Interviewer: How does an antibody grip a helical surface where aromatic and aliphatic side chains lie among charged ones? That is the problem posed by this DUF2605 domain-containing protein from Cyanobacteriota.

The target sequence is: MFSSDLPEPDLLKTVLLPLLEDFQYWFGRSRSLLESEEITFLSQDQQADLLARVCQAQQEVMAAQALFNATDGQVGVETAALMPWHQLVTECWQVGMRLRTEKSRS

The starting antibody Fv is: VH: EVQLVQSGAEVKKPGASVKVSCKASGYTLTDYYIHWVRQAPGQGLEWIGYINPKDGSTTYRRKFQGRVTMTADTSTSTVYMELSSLRSEDTAVYYCARDENILIPFDYWGQGTLVTVSS VL: DVQVTQSPSSLSASVGDRVTITCRSSQSVLNRYGRHPLSWYLHKPGKAPQLLIYEAKNRDSGVPDRFSGSGSGTDFTLTISSLQPEDFATYYCQQGVLYIITFGQGTKVEIK

Backbone model:
Amino acid sequence: MFSSDLPEPDLLKTVLLPLLEDFQYWFGRSRSLLESEEITFLSQDQQADLLARVCQAQQEVMAAQALFNATDGQVGVETAALMPWHQLVTECWQVGMRLRTEKSRS
Amino acid sequence: EVQLVQSGAEVKKPGASVKVSCKASGYTLTDYYIHWVRQAPGQGLEWIGYINPKDGSTTYRRKFQGRVTMTADTSTSTVYMELSSLRSEDTAVYYCARDENILIPFDYWGQGTLVTVSS
Amino acid sequence: DVQVTQSPSSLSASVGDRVTITCRSSQSVLNRYGRHPLSWYLHKPGKAPQLLIYEAKNRDSGVPDRFSGSGSGTDFTLTISSLQPEDFATYYCQQGVLYIITFGQGTKVEIK
């Protein structure tokens, strides 16, 4: 259980590394969606803002991955620092699902 | 409209390598991830991994780690999968597939490339 | 890796029959973002696989409404309400929790 104690460094690698890879995957896919599709229920400004936030988050995850790897897992990422990334991926999933649903009705 | 056209069938000996191509048309290659999936005779579909053609980043299923390399050539709108140290159990039809951005499912697939590994 | 297992491995049915195929996952397919990246494909010999259902229950564009998907967590079902001659094929479920994708072993549907 990650929430109550800091695990040993090897266990931190086992939990944190896949999580960071998961964020990179979904931010990459979110960026592809926002760069390739016109999101009809968002204004152009709203879509540009979402894309900018995704690109920034992607860079933040890359930096965290680089630091984690360079310190051989000795520097972790606090759970509270991960919350904005989780919320952003959730937002992008909601956008993607709605876009697909609206295309199906057309 | 959207098409993924793969290279032709290959016959290889054990220990050799094979490189399969997948040329995308009808869309911009760098906008979507490309996955590779294979089907051995009499078996189901098996996922191999993916490439993000925009930056060349890849993820491979652990089973294939160390034997598979995926690359992209954006100037020709083509991705490649190379599988090395071939074994008879690598005999399969190999597919490239475009994922549907955030939603995961593979919306367009190549026609498949039969790779036969025989002694 | 999350493993998915389909049942049955094969079945025979007549045109007009209701067919039900199940997909059971070794772990919940509900990802940390509250979504079920679970899809169903139809595959005929010599053809590329065809997407039928995405996100557990949504039909892809152009898929006849006799196809429906349902389920959550670890248990998912593809239903064909009235089997047609063109529906004989092998059906696969696919999960994409995290960045790892796995397919079920397939269900071959033969029409008699």

Designer: It has to cover the greasy parts without stranding charges away from water. Every structure and outcome here comes from computation, with no experimental measurement. HC and LC mark the antibody's heavy and light chains, each numbered sequentially.

Interviewer: The first candidate is LC R59F, in CDR-L2, where the arginine only grazes target S104. What happens?

Designer: It is predicted to be tolerated, with no gain, so the starting design stays. The phenylalanine finds no lasting contact, which suggests that this side chain contributes little.

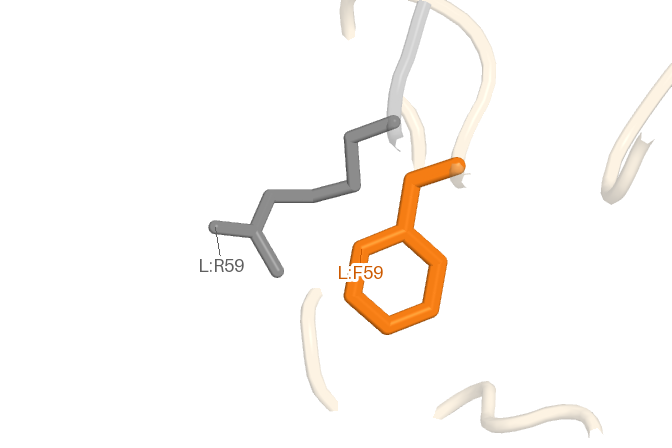
LC R59F has the old side chain in gray and the new in orange, with no target residue, otherwise blue, near enough to draw. Each close-up shows one of several predicted models, with close polar atoms joined by dashes; the description keeps to bonds found in a majority of the models.

Interviewer: What about LC Y54R? This framework tyrosine rests against target M97 and R100.

Designer: It ranks lower. The arginine cannot be placed reliably, but a positive charge is plausibly unwelcome beside target R100.

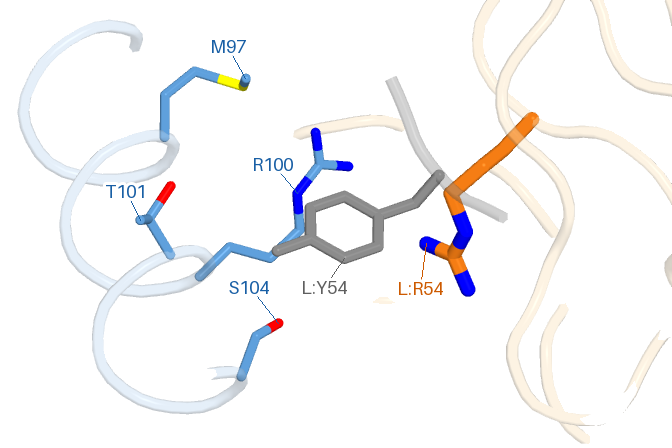
LC Y54R is shown with target M97, R100, T101 and S104.

Interviewer: HC D99F replaces a CDR-H3 aspartate that forms a salt bridge with target R29.

Designer: That is predicted to be severely damaging. No trustworthy pose emerges, though the likely cost is trading the arginine's charge partner for a bulky, neutral ring.

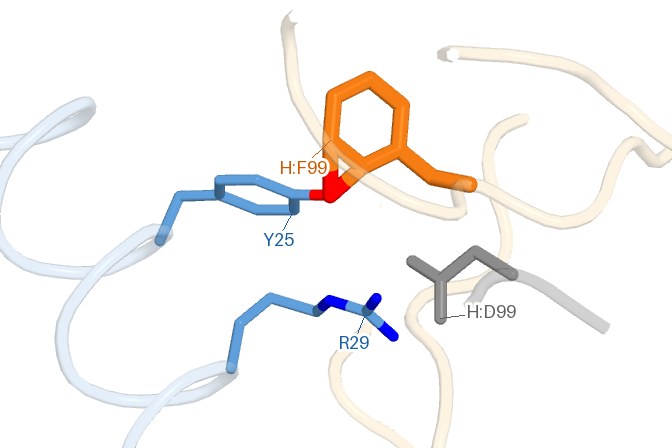
HC D99F is shown with target Y25 and R29.

Interviewer: And HC E100D/I104S? The glutamate pairs with target R100 and has a backbone hydrogen bond to R29, while the isoleucine leans on target W26.

Designer: The pair ranks about level and is not kept. Aspartate preserves the salt bridge without the backbone bond, and serine just brushes target W26 and R29. Retaining the charge may be enough here.

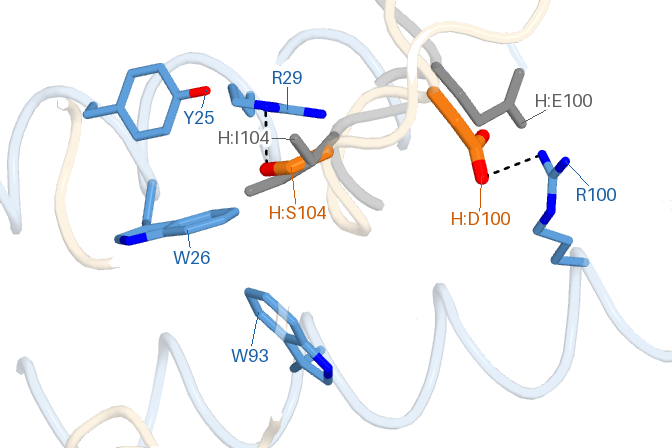
HC E100D/I104S is shown with target Y25, W26, R29, W93 and R100.

Interviewer: LC R35Y changes a CDR-L1 arginine lying against target W93 and M97.

Designer: It is strongly favored by the calculation and becomes the best design so far. Tyrosine touches the same residues, although LC L98 and Y99 lose packing against target D22 and E21, respectively. A neutral ring probably suits tryptophan and methionine better than a flexible cation does.

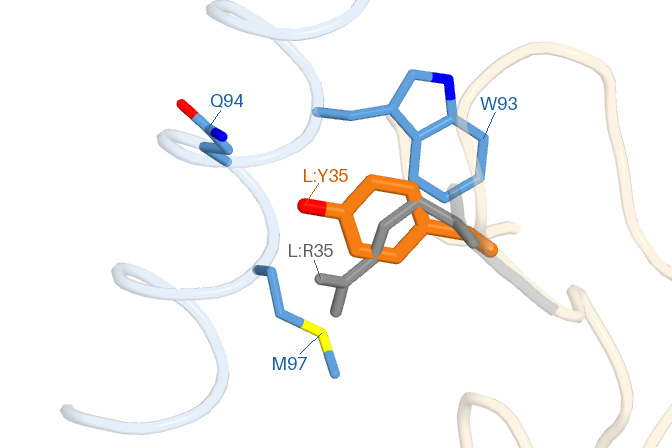
LC R35Y is shown with target W93, Q94 and M97.

Interviewer: On that background, how does LC Y99H fare? This CDR-L3 tyrosine now hydrogen-bonds to target D22 and sits against D22 and Y25.

Designer: It ranks higher and is carried forward. Histidine makes the same contacts, so they do not explain the gain. Elsewhere, HC Y32 reaches target S36, while HC E100 loses its backbone bond to target R29.

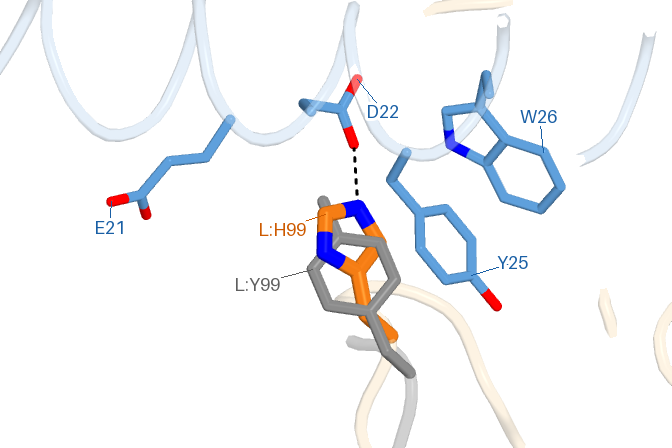
LC Y99H is shown with target E21, D22, Y25 and W26.

Interviewer: LC Y54H puts histidine in place of the framework tyrosine, which currently touches target R100.

Designer: This is far inferior by the score. Histidine stays against target R100 and even adds a hydrogen bond, so the contacts offer no clear cause. Since arginine also ranks lower, the position may need tyrosine's larger, neutral ring.

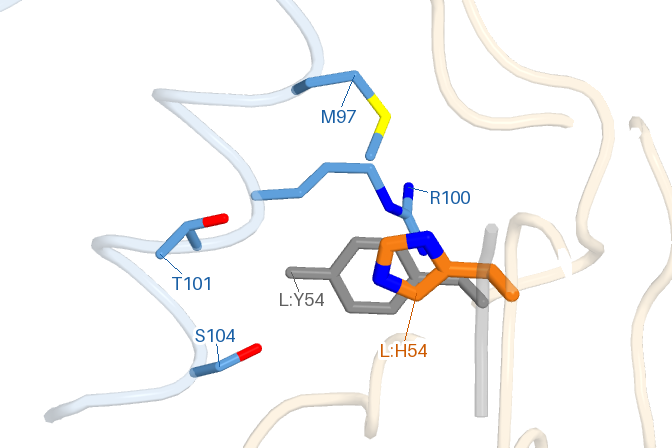
LC Y54H is shown with target M97, R100, T101 and S104.

Interviewer: HC P105I alters a CDR-H3 proline with no consistent target contact.

Designer: It is predicted to be advantageous and joins the best design so far. Isoleucine reaches target R100, probably giving the hydrocarbon portion of that arginine a nonpolar surface to lie on.

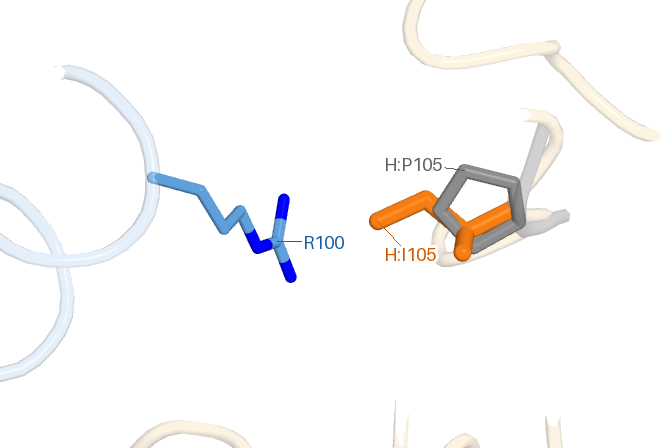
HC P105I is shown with target R100.

Interviewer: Take HC D107A/LC G96E. The CDR-H3 aspartate forms a salt bridge with target R100, and the CDR-L3 glycine has no regular partner on the target.

Designer: The candidate is superior by the score, and both mutations are kept. Alanine scarcely reaches target R100, while glutamate settles against target Y25 and W26. LC R59 also gains a backbone hydrogen bond to target S104. The new contacts may outweigh the lost bridge, but neither mutation can be credited alone.

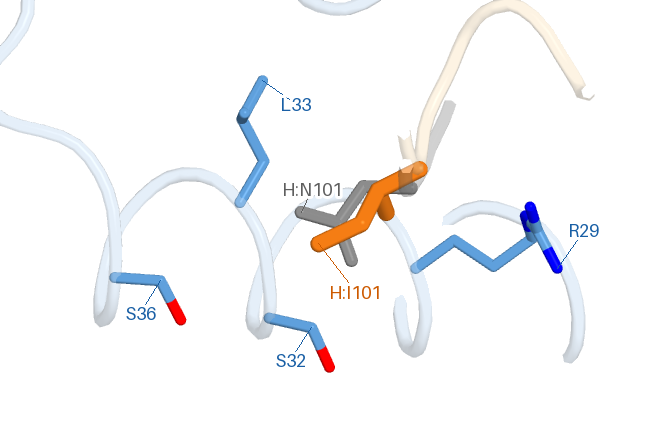
HC N101I, a separate mutation, is shown with target R29, S32, L33 and S36.

Interviewer: That pair comes just after another candidate made from the HC P105I design: HC N101I/LC H99W. The asparagine touches target S32 and L33 and hydrogen-bonds to S36, and the histidine engages target D22 and Y25.

Designer: That candidate ranks lower than the HC P105I design and is not kept. Isoleucine retains the packing and a backbone bond to target R29 but loses the S36 bond. Tryptophan keeps histidine's contacts and adds target E21. The lost polar contact or the added bulk could be responsible, and the two cannot be separated. The best design so far remains the one carrying HC D107A/LC G96E.

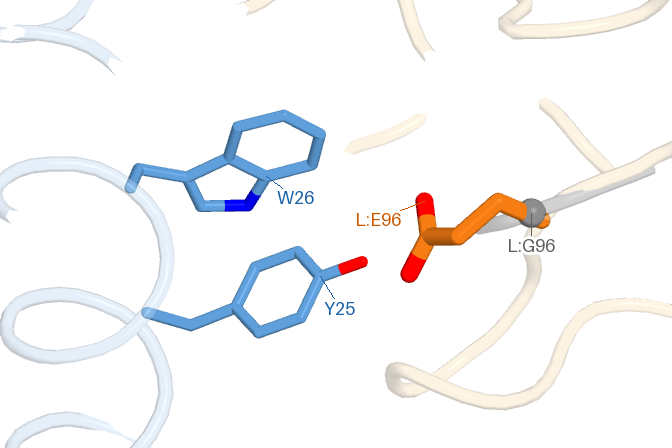
LC G96E is shown with target Y25 and W26.

Interviewer: What does LC Y33D do? This CDR-L1 tyrosine hydrogen-bonds to target D22 and nestles among F23, W26, H86, V89 and W93.

Designer: It is heavily disfavored by the calculation. Aspartate merely skims target T90, and neighboring LC R32 loses its contacts with target L19 and H86. A small, charged group presumably cannot fill this largely hydrophobic pocket.

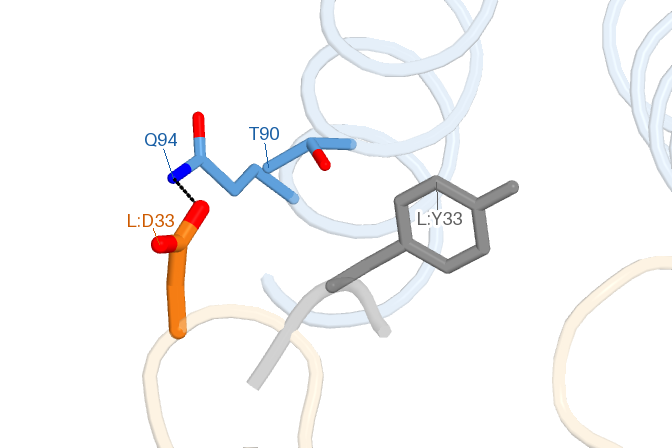
LC Y33D is shown with target T90 and Q94, with the old binder laid onto the new pose.

Interviewer: On the other chain, HC Y33Q replaces a CDR-H1 tyrosine resting on target R29.

Designer: It is predicted to be tolerated, but is not carried forward. Glutamine hydrogen-bonds to the same arginine, perhaps compensating for the lost packing.

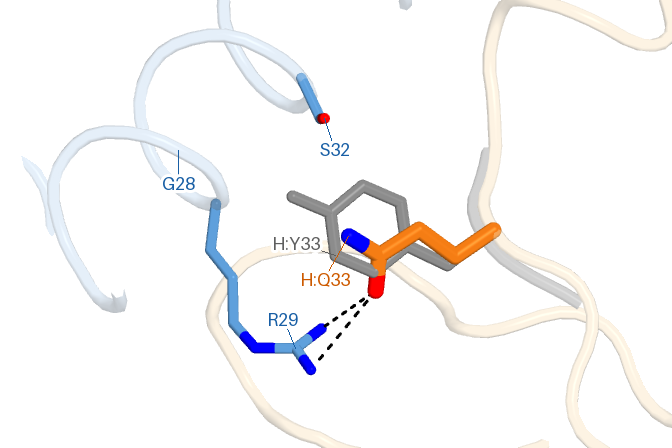
HC Y33Q is shown with target G28, R29 and S32.

Interviewer: HC I105R/LC Y33A changes both the isoleucine beside target R100 and the tyrosine in the pocket.

Designer: It is predicted to be damaging. The new arginine puts a positive charge near target R100, and of the tyrosine's partners, alanine retains only target W93. Repulsion and an emptied pocket are both plausible causes.

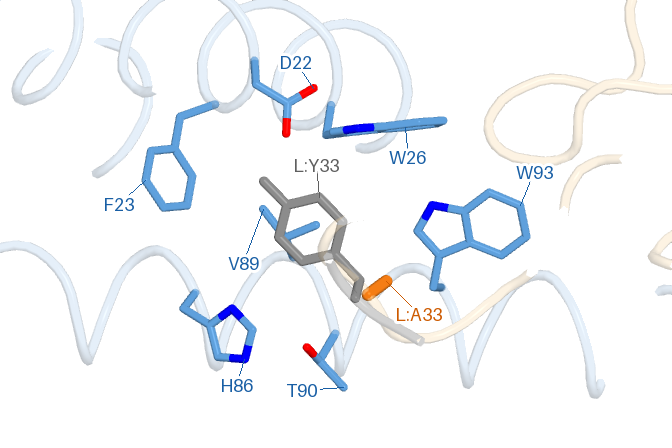
LC Y33A is shown with target D22, F23, W26, H86, V89, T90 and W93.

Interviewer: How about LC Y35F/H99Y? The tyrosine lies on target W93 and M97, and the histidine on target D22 and Y25.

Designer: It is inferior by the score. Phenylalanine touches target T90 and W93 but leaves M97, while the restored tyrosine keeps histidine's contacts. LC E96 also loses its packing. Tyrosine already ranks below histidine at LC 99, so the missing hydroxyl at LC 35 need not be to blame.

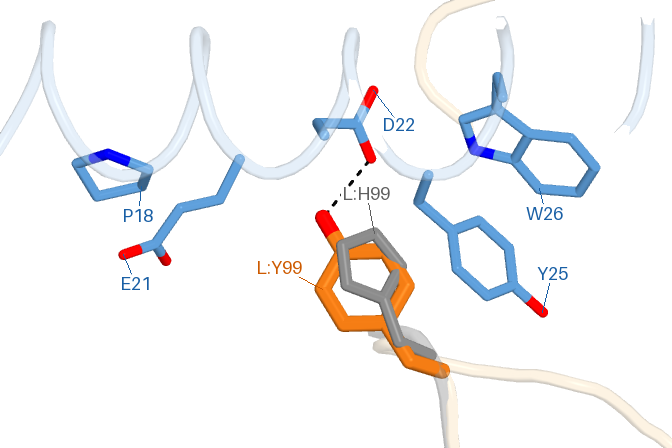
LC H99Y is shown with target P18, E21, D22, Y25 and W26.

Interviewer: And HC D31V/LC S61Q? The aspartate touches target S36 and has a backbone hydrogen bond to S32, and the serine has one to target S104.

Designer: The ranking is essentially unchanged, and neither mutation is kept. Those contacts persist, and glutamine adds packing against target S104. Bonds involving backbone may be fairly indifferent to these side chains.

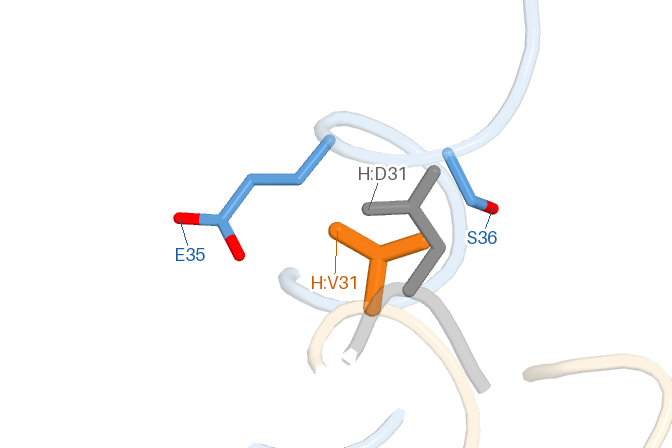
HC D31V is shown with target E35 and S36.

Interviewer: Which design ranks highest overall?

Designer: The one with HC P105I/D107A and LC R35Y/G96E/Y99H. It ranks far above the start, and its interface is predicted with confidence.

Its sequence is: VH: EVQLVQSGAEVKKPGASVKVSCKASGYTLTDYYIHWVRQAPGQGLEWIGYINPKDGSTTYRRKFQGRVTMTADTSTSTVYMELSSLRSEDTAVYYCARDENILIIFAYWGQGTLVTVSS VL: DVQVTQSPSSLSASVGDRVTITCRSSQSVLNRYGYHPLSWYLHKPGKAPQLLIYEAKNRDSGVPDRFSGSGSGTDFTLTISSLQPEDFATYYCQQEVLHIITFGQGTKVEIK

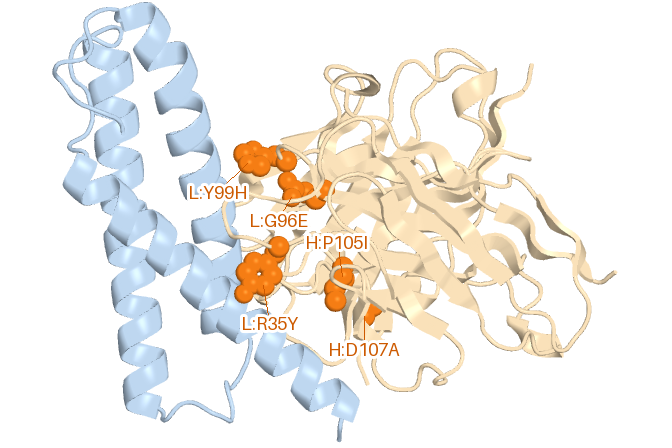
The whole final complex has the target in pale blue and the binder in pale orange, with side chains that differ from the start as orange spheres.

Interviewer: So what does this target want from a binder?

Designer: The predictions favor neutral aromatic rings over its hydrophobic parts: LC Y33 in the pocket around target F23 and W26, LC Y35 on target W93 and M97, and LC Y54 beside target M97 and R100. HC I102 and L103 cover the adjoining surface, though no candidate varies them.

Around the charges, they favor HC D99 paired with target R29, histidine at LC 99 by target D22, and isoleucine at HC 105 against target R100. Either acid at HC 100 keeps a salt bridge to that same arginine. HC A107 and LC E96 are favored as a pair, while HC 31, HC 33, LC 59 and LC 61 appear more permissive.

The predictions argue against shrinking or charging LC Y33, replacing LC Y54, exchanging HC D99 for a bulky nonpolar residue, and bringing positive charge close to target R100.